The site on this target, a Secretin/TonB short N-terminal domain-containing protein from an unclassified Variovorax, poses a problem of mixed chemistry. Its loops and strands set hydrophobic side chains among glutamines, charged groups and exposed backbone. A binder has to cover the greasy parts without stranding polar groups that would otherwise be satisfied by water.

Target sequence: MTGLSFANTRDFDVRSGELRPALDAFIAQSGVQLIYKMEDVKDLSTRGVKGKIAPDAALDKLLDGTRLHIRRGQDGAMVLIAAPAAKPIAMPAAADRKP

Starting design, a helical minibinder of 82 residues: DDDDSDITKLFRYMIQDILDMIDDLKKAGKGSRELYRKLREILRKFKEYLRDNAKDPHEKNLRIFYSIIRIILDIVDEIMAA

Modelled complex:
């Protein structure tokens, strides 16, 4: 049934596994221009995503559990930015550990 | 047919360099206002270049890069505002 409120939904089938290949599949299935640093994604994993959903929701699911934040532009561009590590400056000794 | 991979690759390289400079800004912390001002000026000039050239036959790609640069400017300002 077309004409529902899901404007711009796409049919996603992205396997669980390494995040980088999953992002490649997301780009191919959505047509979204996605920009990120290799270093921010290379060691991350994803549970994948499957279903007829908006690209924004699909990407959110792919990034679930990571430090990556989506920043969206008006023309459909998206940028992934890694938040700082989950290691706050609550331990002064951590600063002493870095010679 | 309209294969602009070389031009698109060049813009992606420039954006990657800019993202590396953002990493440097994060590492330098809020005390590095000189790096912030230089990066912001580079981004502003890049933004103006993209806007001025958006009338070219590659308008779709340049508009996408224009949107990316605007996002990056917001990120840079957020790093310095916190």
């Amino acid at each position: 049934m077309t004409g529902l409120s899901f404007a711009n939904t796409r049919d996603f089938d992205v396997r669980s596994g390494e995040l980088r290949p999953a992002l490649d599949a997301f780009i191919a299935q959505s047509g979204v221009q996605l920009i990120y640093k290799m270093e921010d994604v290379k060691d991350l994993s994803t549970r994948g995503v499957k279903g007829k959903i908006a690209p924004d929701a699909a990407l959110d699911k792919l990034l679930d559990g990571t430090r990556l934040h989506i920043r969206r532009g008006q023309d459909g561009a998206m940028v992934l930015i890694a938040a700082p590590a989950a290691k706050p400056i609550a331990m002064p000794a951590a600063a002493d550990r870095k010679p | 047919d309209d294969d602009d991979s070389d031009i698109t690759k060049l813009f992606r390289y420039m954006i990657q360099d800019i993202l590396d400079m953002i990493d440097d800004l994060k590492k330098a912390g809020k005390g590095s206002r000189e790096l912030y001002r230089k990066l912001r000026e580079i981004l502003r000039k890049f933004k103006e270049y993209l806007r001025d050239n958006a009338k070219d036959p590659h308008e779709k790609n340049l508009r996408i890069f224009y949107s990316i640069i605007r996002i990056i400017l917001d990120i840079v300002d957020e790093i310095m505002a916190a």

All structures and binding effects here are computed predictions, not measurements. Each round mutates the baseline, meaning the best design so far. The first baseline is the starting design, which the modelling cannot place reliably on the target.

Round 1 makes S67->A in binder helix 3, where the serine has no contacts that can be trusted. No effect on affinity is expected, and the baseline stands. The alanine rests against target Q74, but this small contact seems to add little.

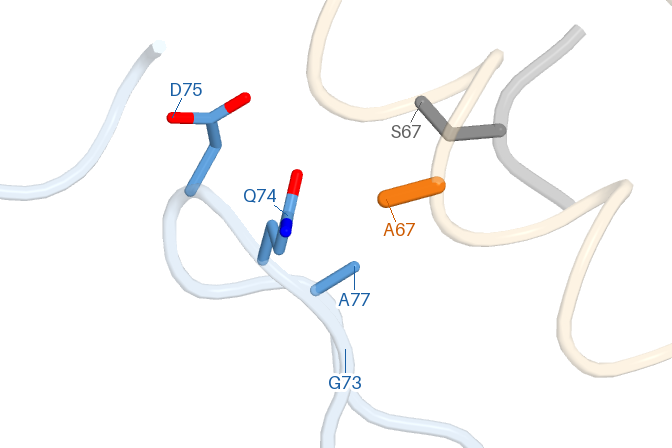
S67->A near target G73, Q74, D75 and A77, with the old side chain in gray, the new one in orange and target residues in blue. Here and below, any dashes link polar atoms that lie close in one sampled model; a bond that most other predictions lack is treated as absent in the text.

Round 2 combines D20->E and D23->E in helix 1 with I68->R and E78->D in helix 3, again without known contacts. The set leaves the binder's predicted hold looser and is dropped. The pose stays uncertain. Trading a hydrophobe for arginine is the most drastic change, but its effect cannot be separated from the others.

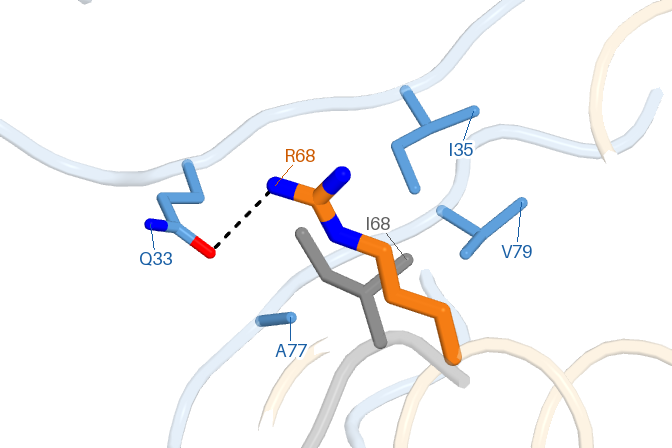
I68->R with target Q33, I35, A77 and V79.

Round 3 trims a helix 1 leucine whose partners are still undefined. For L19->A, computed binding is lower, so leucine stays. No dependable complex emerges, though the loss of nonpolar surface is a plausible cause.

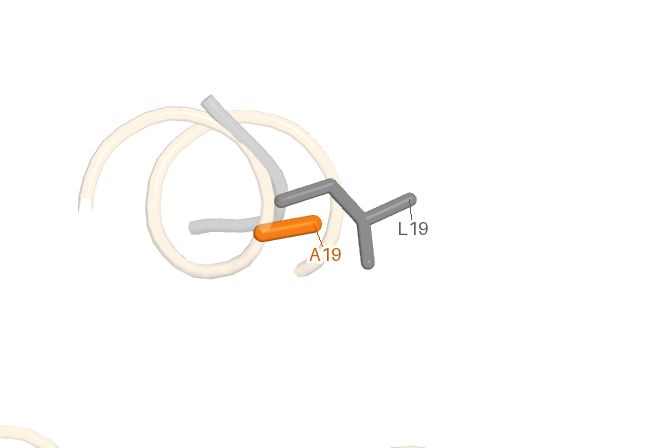
L19->A, with the old binder laid onto the new pose and no target residue near enough to draw.

Round 4 pairs R70->T with I71->S, at helix 3 positions with no established contacts. The predicted effect on affinity is detrimental, and neither is kept. The placement remains unresolved. Both side chains shrink, removing a charge and a hydrophobe at once, and either loss could matter.

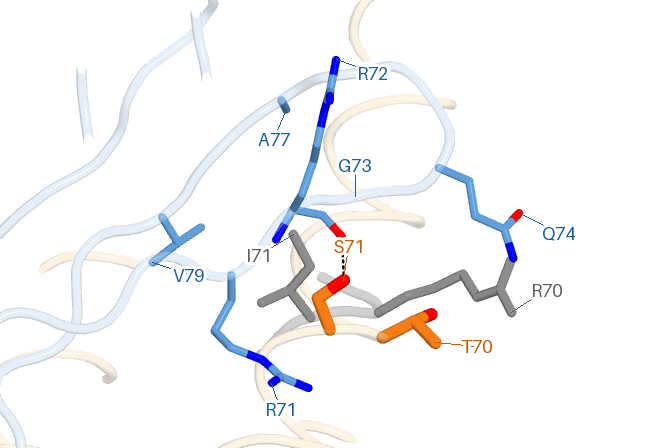
R70->T and I71->S with target R71, R72, G73, Q74, A77 and V79.

Round 5 shortens another helix 3 residue with no assigned partner. I69->A loosens the modelled hold and is discarded. There is still no reliable pose to explain this, although the isoleucine may support the binder's own fold.

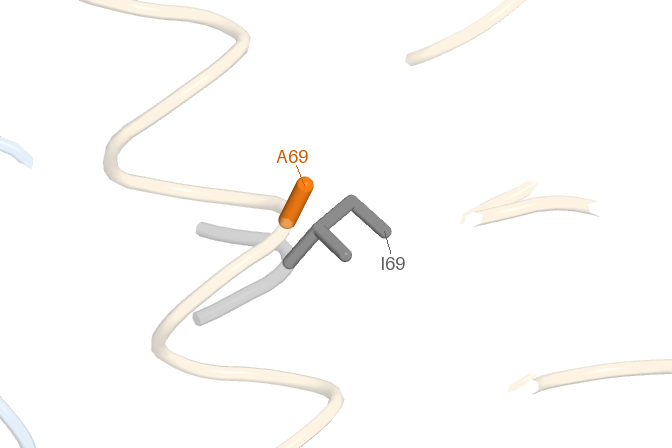
I69->A, with no target residue close enough to be shown.

Round 6 makes I64->Q, also in helix 3 and also without a known contact. Predicted binding is higher, and this becomes the baseline. The design now has a credible pose, in which Q64 hydrogen-bonds to the backbone of target Q33 and D75 and packs against both residues and A77. An amide can pair with exposed backbone where isoleucine cannot, which probably helps fix the helix in place.

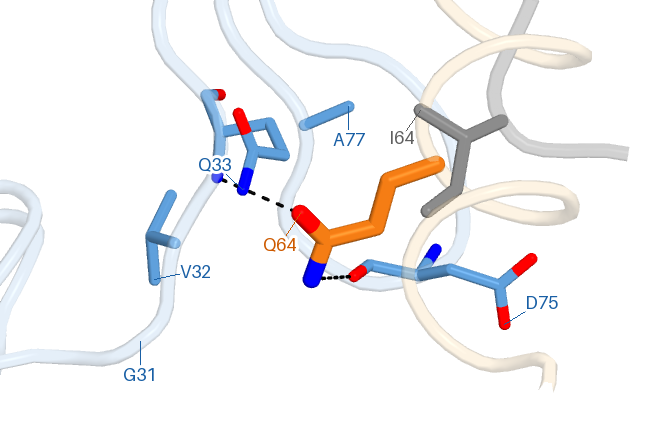
I64->Q among target G31, V32, Q33, D75 and A77.

Round 7 makes F65->M, replacing a helix 3 ring that lies against target Q33. The expected effect on affinity is negligible, so F65 remains. Methionine only grazes Q33, and the interface rearranges. Binder Q16 gains a hydrogen bond to the backbone of target Y36, binder D20 a salt bridge to target K37, and binder I75 a contact with target R71. Meanwhile binder R12 and Q16 leave target I35, and binder K60 loses its bond to target G31. The gains and losses may cancel.

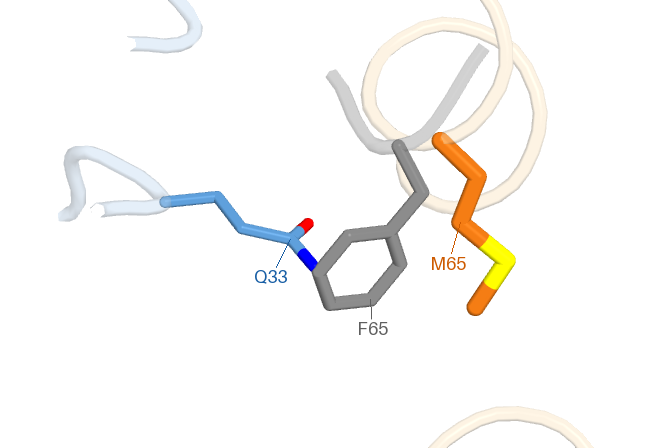
F65->M beside target Q33.

Round 8 returns to S67, which now packs against target G73 and Q74 and hydrogen-bonds to the Q74 backbone. S67->Q leaves the computed hold looser and is rejected. The pose becomes uncertain again. Since alanine was tolerated earlier, the likelier problem is glutamine's bulk so near the target backbone, rather than the lost hydroxyl.

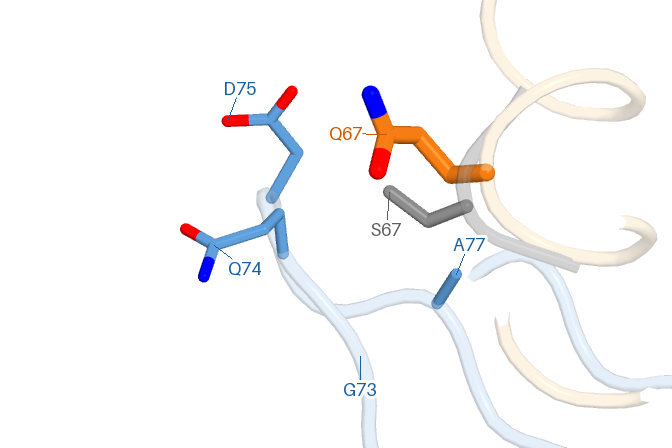
S67->Q with target G73, Q74, D75 and A77.

Round 9 combines R12->L, L19->Q, K60->M and N61->Q. Binder R12 and N61 hydrogen-bond to target Q33, and R12 also lies on target I35. Binder L19 packs against target K37, and binder K60 bonds to the backbone of target G31. Predicted binding is far lower, and the set is dropped. No reliable pose survives. Disturbing so much of the polar network around target Q33 could explain this, but so could losing the leucine.

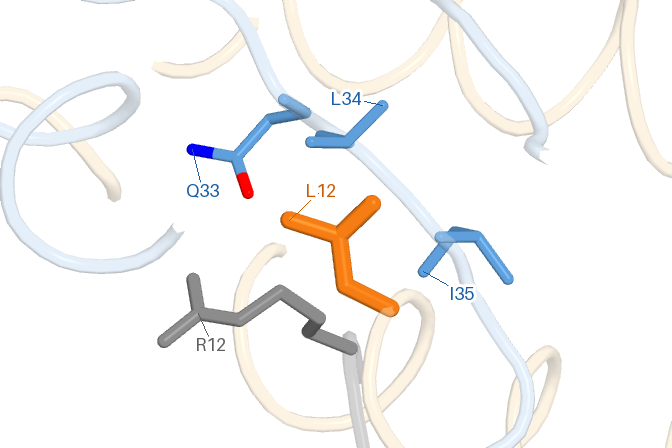
R12->L near target Q33, L34 and I35, with the variant laid onto the earlier pose.

Round 10 makes K27->Y, I68->M, R70->K and I71->R. Binder K27 sits near the like charge of target K37, and binder R70 skims target Q74. Binder I68 covers target I35, A77 and V79, while binder I71 packs on target R71 and V79. The modelled effect on affinity is strongly detrimental, and none is kept. The complex loses its definition. One suspect is the new arginine, which would face both a hydrophobic patch and target R71, though no mutation is isolated.

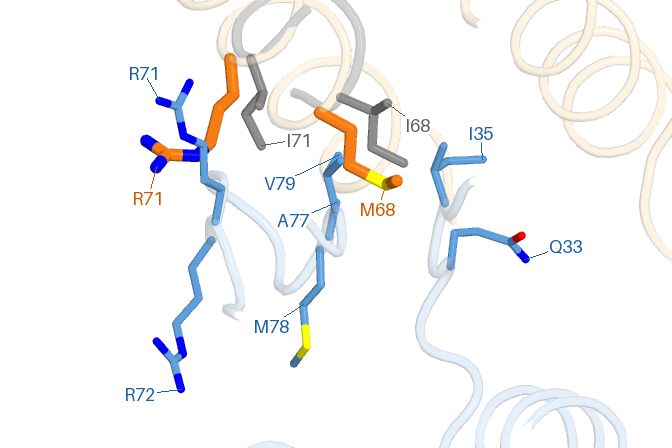
I68->M and I71->R, overlaid on the earlier pose, with target Q33, I35, R71, R72, A77, M78 and V79.

Round 11 changes only the leucine that packs against target K37. L19->K leaves the predicted hold much looser, so L19 stays. The binder can no longer be placed with confidence. Repulsion from target K37 may contribute, but alanine also fared worse here, as did the set containing glutamine, suggesting a need for a sizeable hydrophobe.

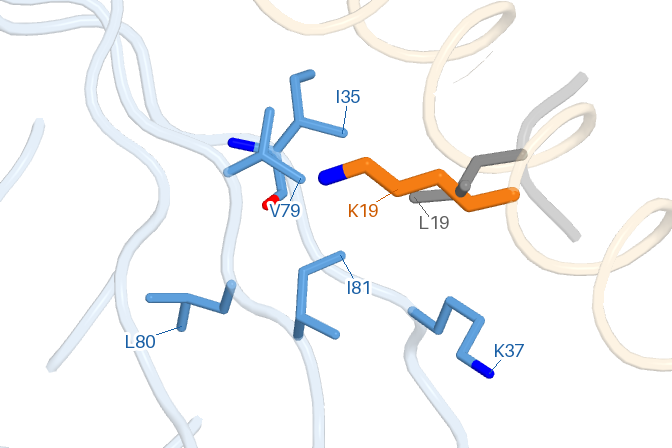
L19->K, superimposed on the earlier pose, with target I35, K37, V79, L80 and I81.

Round 12 neutralizes a helix 1 aspartate that packs against target K37 and forms a salt bridge with it. For D23->N, computed binding is lower, and the baseline is unchanged. The pose is unreliable. Asparagine gives up the charge while keeping the bulk, apparently with nothing to compensate.

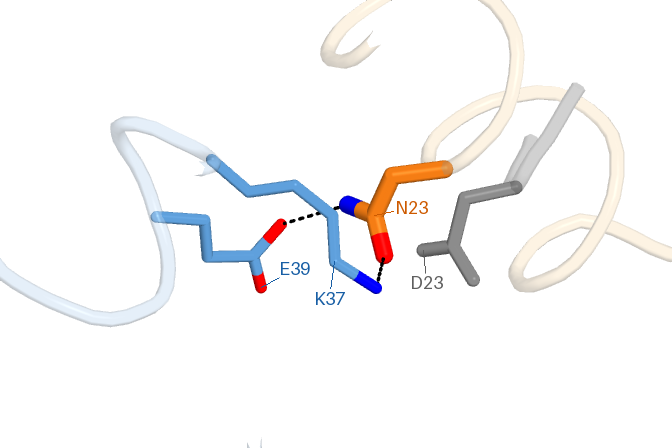
D23->N with target K37 and E39.

Round 13 pairs Q16->I with D23->S in helix 1. The glutamine rests on target I35, and the aspartate has its salt bridge to target K37. The expected effect on affinity is beneficial, and both enter the baseline. I16 reaches across target I35, Y36 and M38, while S23 packs on and hydrogen-bonds to target K37. Binder L19 gains target Y36, and binder D20 gains target K37 and a bond to the M38 backbone. Broader hydrophobic cover is a plausible reason, though the two mutations share the credit. The salt bridge from position 23 is evidently dispensable in this setting.

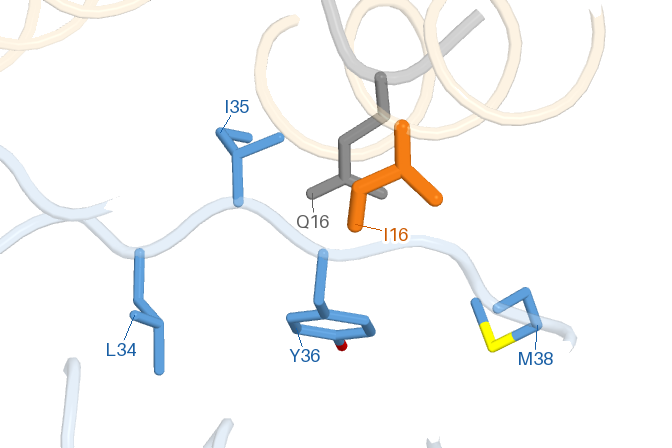
Q16->I with target L34, I35, Y36 and M38.

Round 14 combines L10->F, D20->S, E48->R and S67->A. Binder L10 and E48, in helices 1 and 2, have no lasting target contact. Binder D20 touches target K37 and M38, bonding to the latter's backbone, and binder S67 hydrogen-bonds to target Q74 and D75. The set tightens the modelled hold, and all four are carried forward. F10 and R48 still make no steady contact, S20 only brushes target K37 and M38, and A67 brushes target Q74 and A77. Binder D24 escapes the like charge of target E39, but binder K27 loses a salt bridge to that residue and binder Q64 leaves target A77. These contacts do not clearly explain the gain.

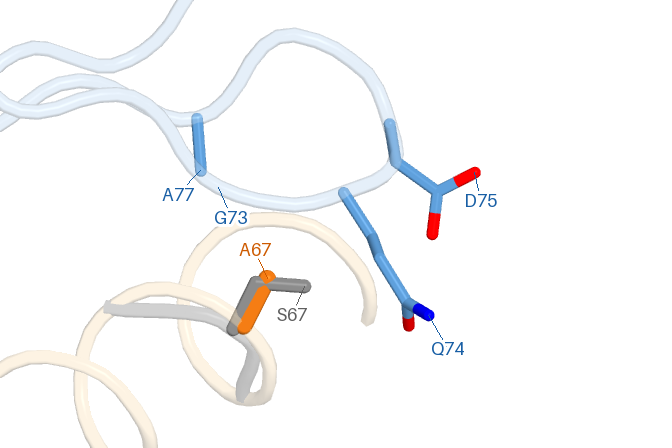
S67->A with target G73, Q74, D75 and A77.

Round 15 repeats F65->M on the current baseline, where the ring still lies against target Q33. Predicted binding is far lower, and F65 is retained. No trustworthy pose remains. Perhaps the rearrangement that offset this mutation in round 7 is no longer available, since positions 16 and 20 have changed. A mutation that is neutral in one background can be costly in another.

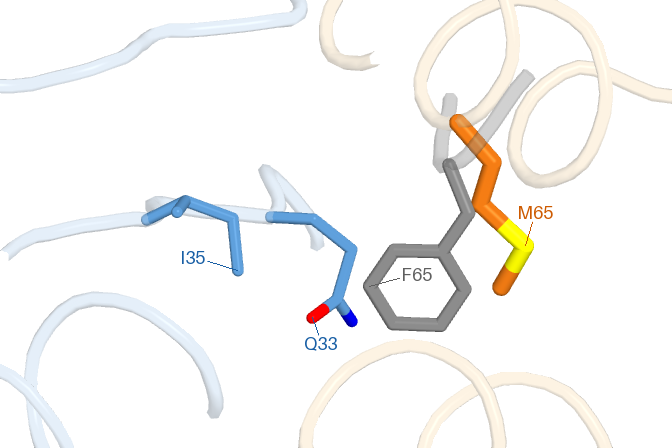
F65->M near target Q33 and I35, with the variant placed on the earlier pose.

Round 16 makes I16->V, shortening a side chain that spans target I35, Y36, K37 and M38. The computed effect on affinity is severely detrimental, so I16 stays. The pose is lost over a single methylene group. Valine is hydrophobic too, which suggests that reach matters here.

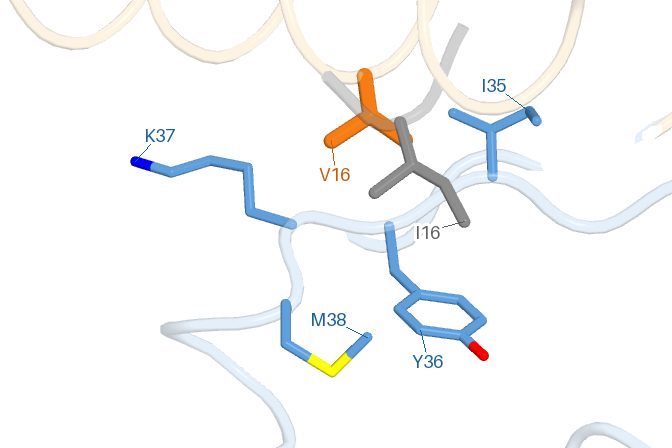
I16->V with target I35, Y36, K37 and M38.

Round 17 alters the serine that lightly touches target K37 and M38. S20->A leaves the predicted hold tighter and joins the baseline. Alanine merely grazes target K37, and binder R12 loses a salt bridge to target D24, so contacts do not account for the gain. Alanine's stronger helix preference may help.

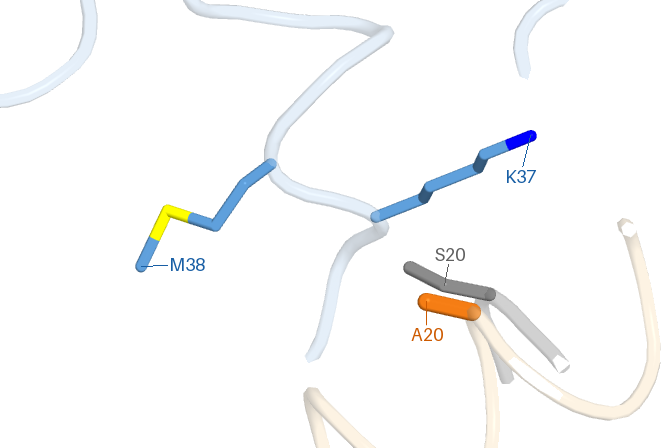
S20->A beside target K37 and M38.

This last design is the best overall, with a confidently modelled interface and far better predicted binding than the start. It carries L10->F, Q16->I, D20->A, D23->S, E48->R, I64->Q and S67->A.

Final sequence: DDDDSDITKFFRYMIIDILAMISDLKKAGKGSRELYRKLREILRKFKRYLRDNAKDPHEKNLRQFYAIIRIILDIVDEIMAA

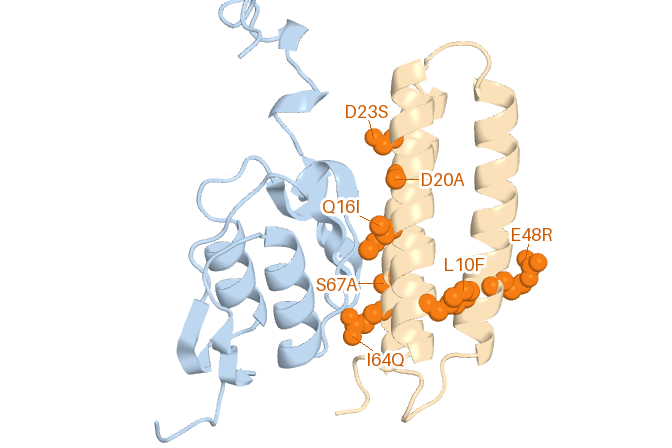
The final complex, with the target in pale blue, the binder in pale orange and side chains that differ from the start as orange spheres.

For this target, the predictions favor a hydrophobic center with well-placed polar partners around it. In helix 1, binder I15, I16 and L19 cover target I35, and the latter two extend to Y36. Position 16 favors the reach of isoleucine and position 19 the bulk of leucine. In helix 3, binder I68 covers target I35 and A77, and binder I71 lies along target R71 to G73, A77 and V79, although these two isoleucines were changed only in groups.

Target Q33 is the polar hub. The models favor glutamine at binder position 64 to bond with the backbone of target G31 and Q33, hydrogen bonds to Q33 from binder R12 and N61, and phenylalanine at 65 to pack against it. At the rim, binder S23 and D24 engage target K37, binder E78 pairs with target R71, and binder positions 20 and 67 do well with alanine.

The predictions argue against shrinking or charging the central hydrophobes, and against glutamine at 67, asparagine at 23, alanine at 69 and, in the finished interface, methionine at 65.